Engineer: The target is a DUF7716 domain-containing protein from Gammaproteobacteria, and the starting design is a 93-residue minibinder.

Target sequence: MKKMQGFTNLFSTVNSHTDNDWVYTKMDKWEEEPGNAIFYLISEEEIDDLEEDDKTVENSAGELIPKSLEKENVETWLDVQTLQAIFEVIQKKVTAPDNDILIRAINHYREYDDFMEG

Starting binder: SIPPGMSEEEFERRKEKLIESLVYLARKYVEAMKSGEKLSKREKVTISIAIKLRVHKLVKLMGLPNEVKILRAVIRSVLSGKSDKATIESLLR

Here is the predicted structure of the unmutated complex.
């Protein structure tokens, strides 16, 4: 499990990540202060191993999360492959995009299941 | 097919758990829409992402081709109010 503090760290980590793992976050914080949100990159193998050891709990959305993150009530946010695709679409239209346009692109995808084109 | 190093019992257990979770989420979505209560933007997105996660895990566990096609079929089924286990299982191919 990898913890990423802030959107800039998420962006750099996701761009270098090769496996299609899932990113979790506190949804309230993402909605209120996306630039300062905290993200967790968790592999399916890590969740499966924790579940076998009885180290998972259900969050308020009914999702299995690591027991160590129970108090943070993290939820699934997006997978790495989808994030990379979102960023790629924006980077083809906008030179050196800032965090604000990337955050808008993520929110667009999550709401419409489609890419924002810049 | 069963992933290397995984017993048939463990594979079926993981598959069944994921399918039951996916069916639960689909039913939760459909029941909320039928009650006449509108899901908030946040609730709608949360359920959609949770469904996508279960489909992704099932595709990887079962070694299915074309995850995008399977996901689209599952989402369309749920949005049309078809959320029973047999229907969802038929889409995982």
């Amino acid at each position: 499990m990898k913890k990423m503090q802030g959107f800039t760290n998420l962006f750099s980590t996701v761009n270098s990540h090769t496996d299609n793992d899932w990113v979790y976050t506190k949804m309230d914080k993402w909605e209120e202060e996306p630039g300062n949100a905290i993200f967790y990159l968790i592999s399916e193998e890590e969740i499966d191993d924790l579940e076998e050891d009885d180290k998972t709990v259900e969050n308020s959305a009914g999702e299995l999360i690591p027991k160590s993150l129970e108090k943070e009530n993290v939820e699934t946010w997006l997978d790495v492959q989808t994030l990379q695709a979102i960023f790629e679409v924006i980077q083809k239209k906008v030179t050196a995009p800032d965090n604000d346009i990337l955050i808008r692109a993520i929110n667009h995808y999550r709401e419409y299941d489609d890419f924002m084109e810049g | 097919s069963i992933p290397p190093g995984m017993s048939e019992e463990e594979f079926e257990r993981r598959k069944e758990k994921l399918i039951e979770s996916l069916v639960y989420l689909a039913r939760k979505y459909v029941e909320a829409m039928k009650s006449g209560e509108k899901l908030s933007k946040r609730e709608k997105v949360t359920i959609s992402i949770a469904i996508k996660l279960r489909v992704h895990k099932l595709v990887k566990l079962m070694g299915l081709p074309n995850e995008v096609k399977i996901l689209r079929a599952v989402i369309r089924s749920v949005l049309s109010g078809k959320s029973d286990k047999a229907t969802i299982e038929s889409l995982l191919r």

How does the binder sit?

Analyst: It cannot be placed on the target with any certainty. All the structures and binding effects we discuss are predicted rather than measured.

Engineer: Each mutant is compared with its parent, the best design so far. What does Ser48Arg/Glu67Tyr do in the binder's second and third helices?

Analyst: Without a reliable pose, neither old residue has assignable contacts. The mutant ranks far better and becomes the parent. Arg48 forms a salt bridge with target Asp113 and hydrogen-bonds to the backbone of Arg110 and Glu111. Tyr67 lies against target Asp79 and hydrogen-bonds to it. Adding a positive charge and removing a negative one probably suits this acidic surface, though the two effects cannot be separated.

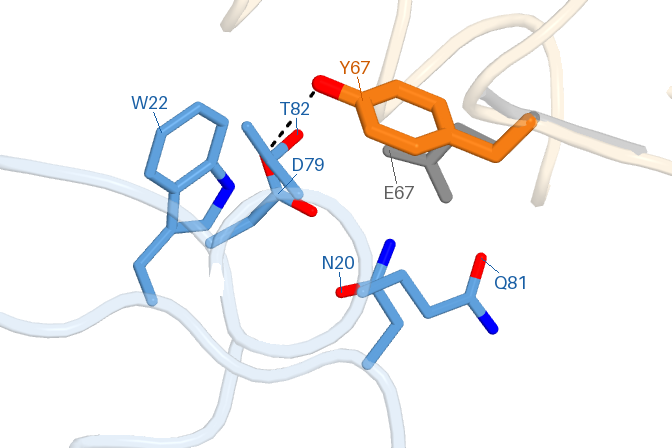
Glu67Tyr near target Asp79 and Gln81, with the old binder overlaid on the new pose, the old side chain gray, the new one orange and target residues blue. Each close-up shows one of several predicted models, with close polar atoms joined by dashes; the description keeps to bonds found in a majority of the models.

Engineer: What about Tyr67Trp/Ile75Ser, both in helix 3?

Analyst: Tyr67 engages target Asp79, and Ile75 rests against target Asp113. This pair is computed to be strongly unfavorable. Trp67 still meets Asp79 but hydrogen-bonds to target Gln81, while Ser75 hardly reaches Asp113. Binder Arg48 and Lys52 both lose their salt bridges to Asp113, with Lys52 turning to Asp79. Disruption around Asp113 may explain the drop.

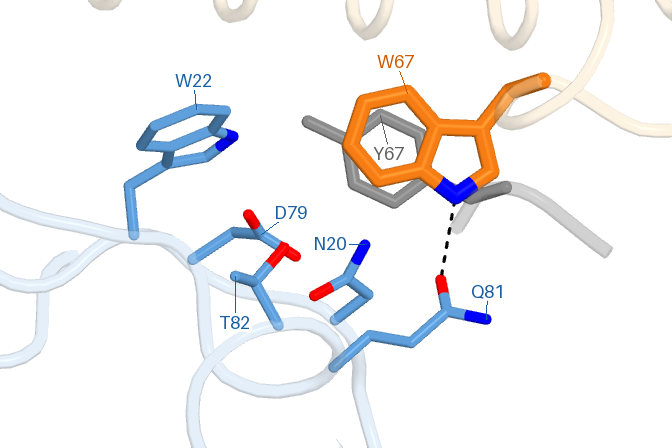
Tyr67Trp beside target Asp79, Gln81 and Thr82.

Engineer: How does Leu53Lys fare in helix 2?

Analyst: Leu53 contacts target Trp22, Glu63 and Thr76. Lysine ranks better and is carried forward. It stays against Trp22 and Thr76 while hydrogen-bonding to target Tyr24 and Thr76. Binder His56 also gains a hydrogen bond to target Glu44, although binder Lys60 loses its salt bridge there. Lysine probably fits because its hydrocarbon stem supplies packing and its amino tip reaches the hydroxyl groups.

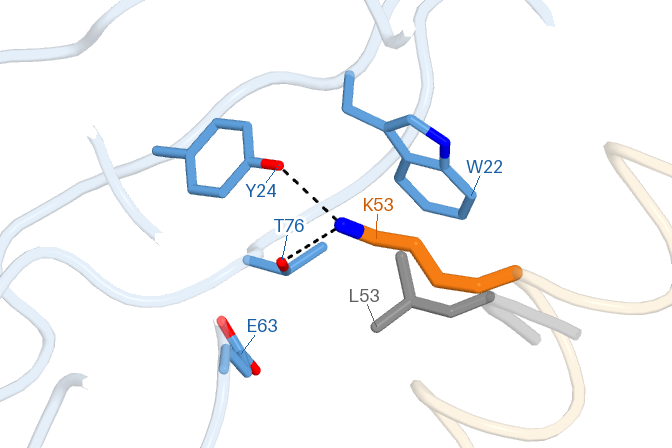
Leu53Lys among target Trp22, Tyr24, Glu63 and Thr76.

Engineer: And Ile49Ser/Lys57His, along the same helix?

Analyst: Ile49 leans on target Thr76, and Lys57 on target Glu44. The mutant ranks far worse, so the parent stays. His57 hydrogen-bonds to Glu44, but Ser49 only grazes the target. The hydrogen bonds from binder Lys53 to Thr76 and binder His56 to Glu44 disappear. Losing isoleucine's bulk may loosen this patch, though either replacement could be responsible.

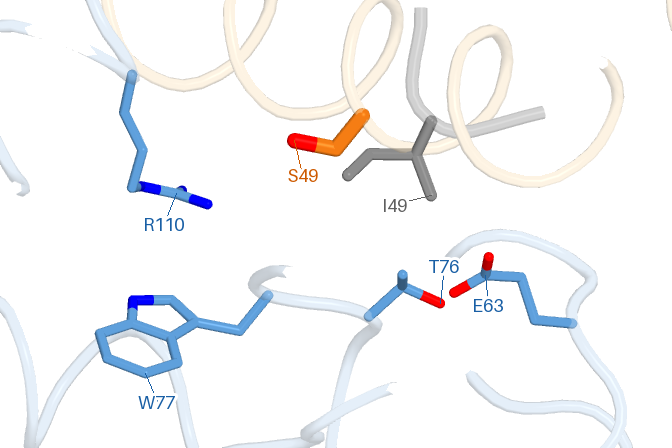
Ile49Ser near target Glu63, Thr76, Trp77 and Arg110.

Engineer: What happens with Val68Leu/Arg72Lys?

Analyst: In helix 3, Val68 touches target Gln81 and Ala85, while Arg72 forms a salt bridge with target Asp114 and lies against Phe115. The ranking is about level, and the parent is retained. Leu68 contacts target Gln81 and Thr82, and Lys72 finds no lasting partner. Arginine's contacts may contribute little, unless leucine offsets their loss.

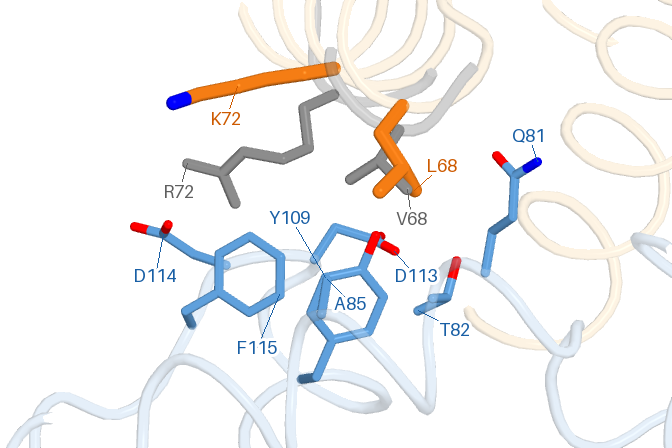
Val68Leu/Arg72Lys with target Gln81, Thr82, Ala85, Asp114 and Phe115.

Engineer: What does Ile75His do alone?

Analyst: Ile75 sits against target Asp113. Histidine is computed to be highly unfavorable, even though it keeps that contact and adds hydrogen bonds to Asp113 and the backbone of target Tyr112. The contacts do not explain the result. One possibility is that shielding a polar ring from water costs more than those bonds return.

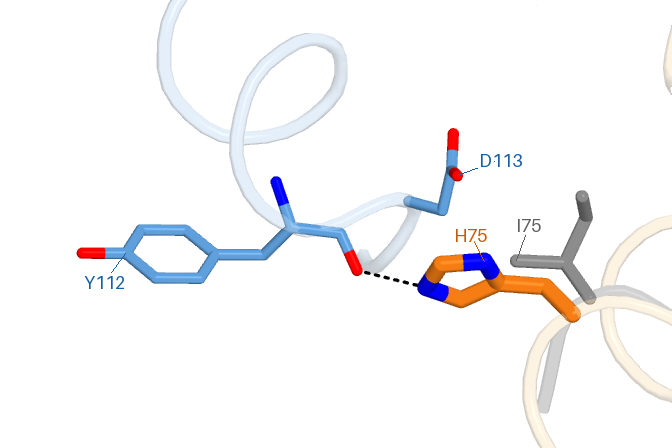
Ile75His beside target Tyr112 and Asp113.

Engineer: How does Lys53Val compare with the parent?

Analyst: Lys53 lies along target Trp22 and Thr76, hydrogen-bonding to Tyr24 and Thr76. Valine ranks worse. It retains only the Trp22 contact, and binder His56 lets go of target Glu44. Like leucine, valine has no side-chain donor, which supports the idea that this site rewards reach and a polar tip.

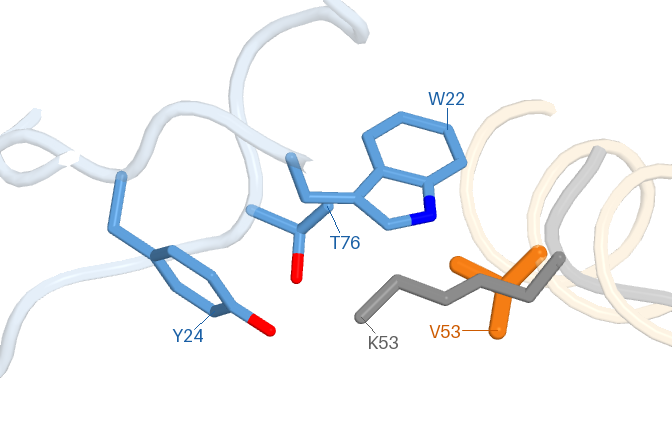
Lys53Val with target Trp22, Tyr24 and Thr76.

Engineer: Where does Val45Leu/Leu71Gln land?

Analyst: Val45 in helix 2 scarcely reaches target Arg110, and Leu71 in helix 3 just brushes target Thr82. The pair is computed to be favorable, and both replacements enter the parent. Leu45 settles against Arg110, and Gln71 hydrogen-bonds to target Tyr109. Binder Lys57 gains a salt bridge with target Glu44, while binder Tyr67 loses its hydrogen bond to target Asp79. Turning two marginal contacts into definite ones probably helps, but neither can take sole credit.

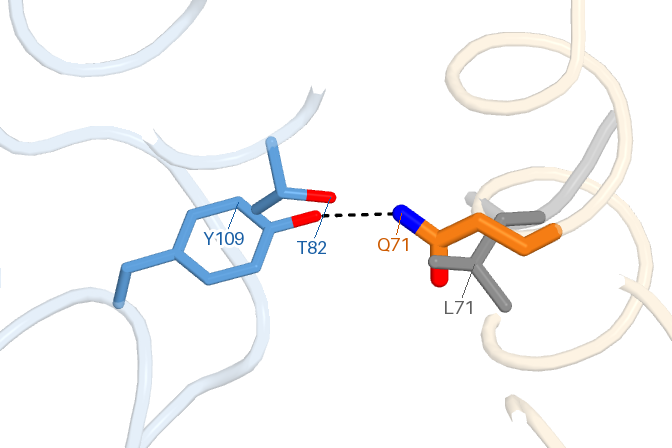
Leu71Gln near target Thr82 and Tyr109.

Engineer: What comes of His56Ala/Tyr67Trp?

Analyst: His56 in helix 2 touches target Asn20, Trp22 and Glu44, hydrogen-bonding to Glu44 and the Asn20 backbone. Tyr67 still rests on target Asp79. This mutant ranks worse. Trp67 spreads over target Trp22, Asp79 and Gln81 and hydrogen-bonds to Asp79, but Ala56 only skims Trp22. The larger ring may not make up for histidine's lost contacts, or may itself fit less well.

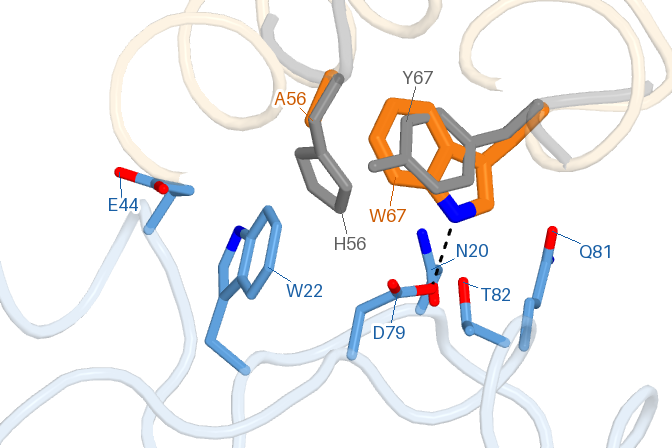
His56Ala/Tyr67Trp among target Asn20, Trp22, Glu44, Asp79 and Gln81.

Engineer: And Leu45Pro/Tyr67Leu?

Analyst: Leu45 contacts target Arg110, and Tyr67 target Asp79. The combination is computed to be very unfavorable. Pro45 has no stable partner, and Leu67 makes only glancing contact. Binder Lys41 and Lys57 lose their salt bridges to target Glu111 and Glu44, and binder Gln71 loses its hydrogen bond. Proline lacks a backbone amide hydrogen and may distort helix 2, while leucine probably cannot fill the ring's space.

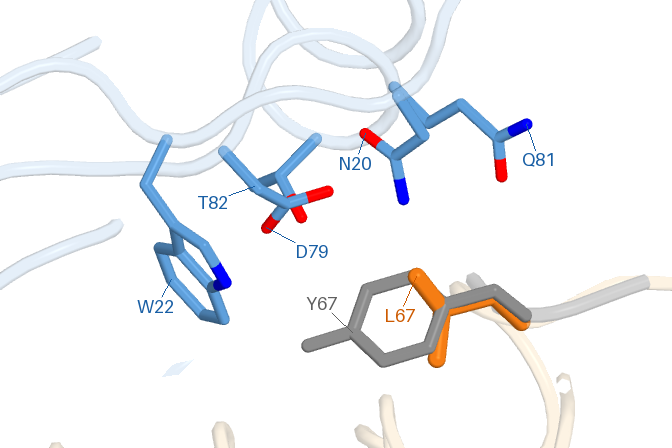
Tyr67Leu near target Asn20, Asp79 and Gln81.

Engineer: What about Tyr67Asn by itself?

Analyst: That removes the ring lying on target Asp79, and the design ranks far worse. Asn67 merely brushes target Gln81. Binder His56 now contacts Asp79 and gives up its hydrogen bonds to target Asn20 and Glu44. This single replacement suggests that tyrosine's bulk both fills the site and helps keep neighboring contacts in place.

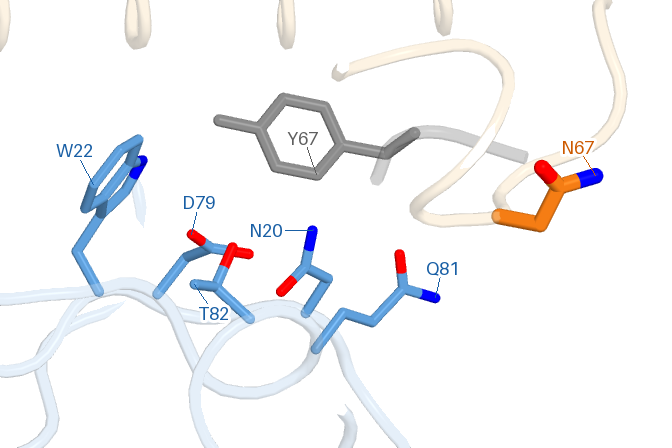
Tyr67Asn with target Asn20, Trp22, Asp79 and Gln81.

Engineer: How does Tyr67Lys/Gln71Asn rank?

Analyst: In the parent, Tyr67 covers target Asp79 and Gln71 hydrogen-bonds to target Tyr109. The mutant ranks much worse. Both new side chains are nearly out of contact, and binder His56 again loses its hydrogen bonds. Lys67 forms no salt bridge with Asp79, so opposite charge alone seems no substitute for the ring. Shortening the amide side chain at binder position 71 may add to the cost.

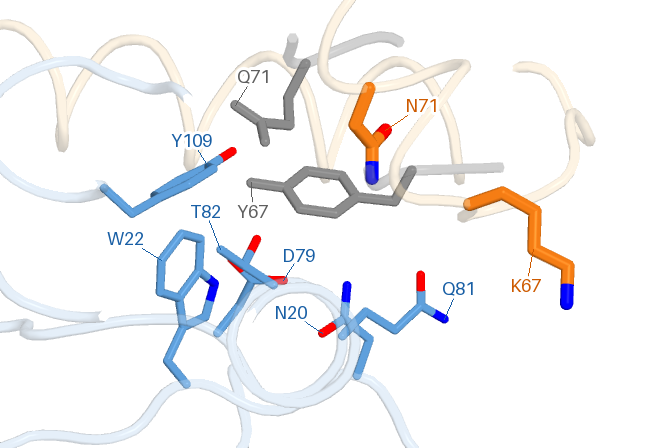
Tyr67Lys/Gln71Asn near target Asn20, Asp79, Gln81 and Tyr109.

Engineer: What is the prediction for Lys53Trp/Lys57Arg?

Analyst: Lys53 touches target Trp22 and hydrogen-bonds to Tyr24 and Thr76, while Lys57 pairs with target Glu44. Together the replacements are computed to be unfavorable. Arg57 forms salt bridges with both target Glu44 and Asp48, but Trp53 contacts only Trp22. Given the valine result, the lost hydrogen bonds plausibly outweigh the extra charge pair.

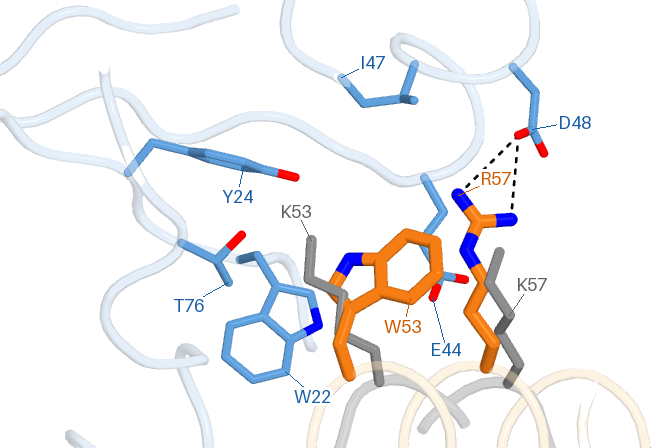
Lys53Trp/Lys57Arg with target Trp22, Tyr24, Glu44, Asp48 and Thr76.

Engineer: What does Lys60Asn/Arg72Trp do?

Analyst: Lys60 in helix 2 hardly meets target Glu44, whereas Arg72 engages target Asp114 and Phe115. The effect is computed to be roughly neutral, and neither replacement is kept. Asn60 remains peripheral, and Trp72 lies against Asp114 and hydrogen-bonds to it. The salt bridge there again looks dispensable.

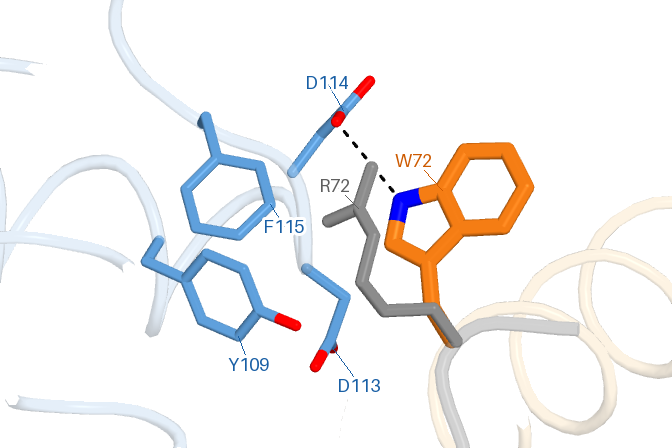
Arg72Trp beside target Tyr109, Asp113, Asp114 and Phe115.

Engineer: And His56Leu/Arg72Tyr?

Analyst: His56 spans target Asn20, Trp22 and Glu44, and Arg72 meets target Asp114 and Phe115. This mutant ranks about the same, leaving the parent in place. Tyr72 touches and hydrogen-bonds to Asp114. Leu56 loses histidine's hydrogen bonds but stays against Asn20 and Trp22, while binder Lys60 picks up the Asn20 backbone and Glu44. Retained bulk and that compensation may explain why this pair is tolerated when the one containing Ala56 is not.

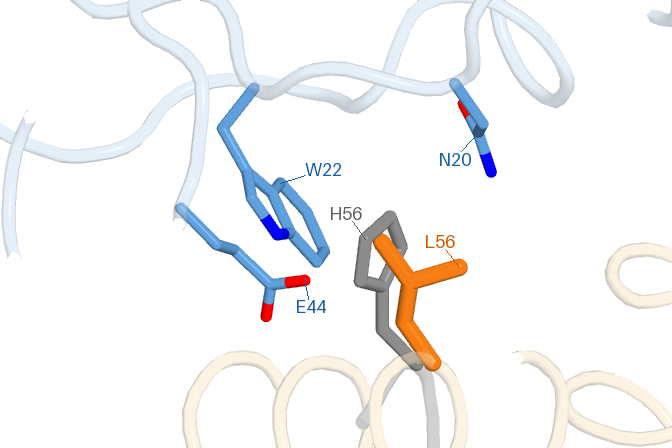
His56Leu among target Asn20, Trp22 and Glu44.

Engineer: How does Lys57Glu/Val68Arg fare?

Analyst: Lys57 has its salt bridge to target Glu44, and Val68 touches target Gln81. The pair is computed to be sharply unfavorable. Glu57 puts a negative charge close to Glu44. Arg68 contacts target Gln81 and Ala85, while binder Gln71 loses its bond to target Tyr109. Charge repulsion is a likely cause, though arginine's bulk may contribute.

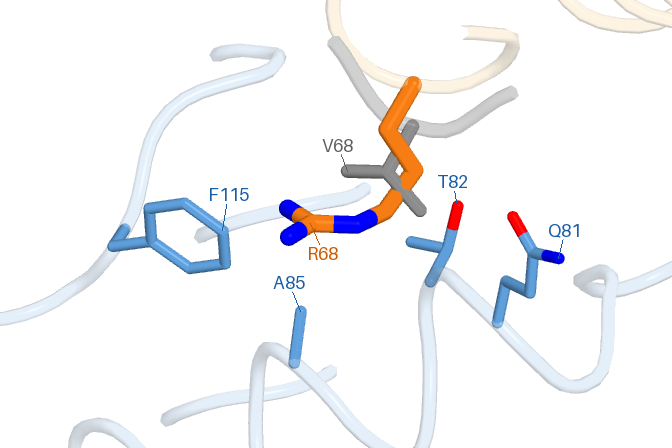
Val68Arg near target Gln81, Thr82, Ala85 and Phe115.

Engineer: Which design is best overall?

Analyst: The one carrying Val45Leu/Ser48Arg/Leu53Lys/Glu67Tyr/Leu71Gln. It ranks far better than the start and has a confidently predicted interface along helices 2 and 3.

Its sequence: SIPPGMSEEEFERRKEKLIESLVYLARKYVEAMKSGEKLSKREKLTIRIAIKKRVHKLVKLMGLPNYVKIQRAVIRSVLSGKSDKATIESLLR

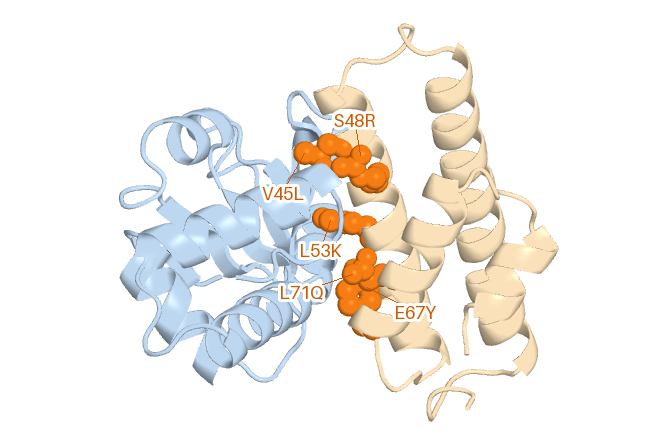
The whole final complex, with the target pale blue, the binder pale orange and side chains that differ from the start as orange spheres.

Engineer: So what does this target want from a binder?

Analyst: The predictions favor a positively charged face on helix 2. Binder Arg48 and Lys52 pair with target Asp113, while binder Lys41, Arg42 and Lys57 pair with target Glu111, Glu75 and Glu44, respectively.

Single replacements give the clearest preferences. Binder position 53 favors lysine's long stem and hydrogen-bonding tip, position 67 favors tyrosine's ring against target Asp79, and position 75 favors nonpolar isoleucine over histidine. Paired replacements suggest, less firmly, sizable aliphatic side chains at binder positions 45 and 49, histidine or leucine at 56, and glutamine at 71 to reach target Tyr109. Binder positions 60 and 72 appear tolerant.

The predictions argue against an acid facing target Glu44, proline within helix 2, and shrinking the side chains that provide packing. Extra hydrogen bonds or salt bridges do not by themselves improve predicted binding, so the favored side chain is one that also fits its site and preserves its neighbors' contacts.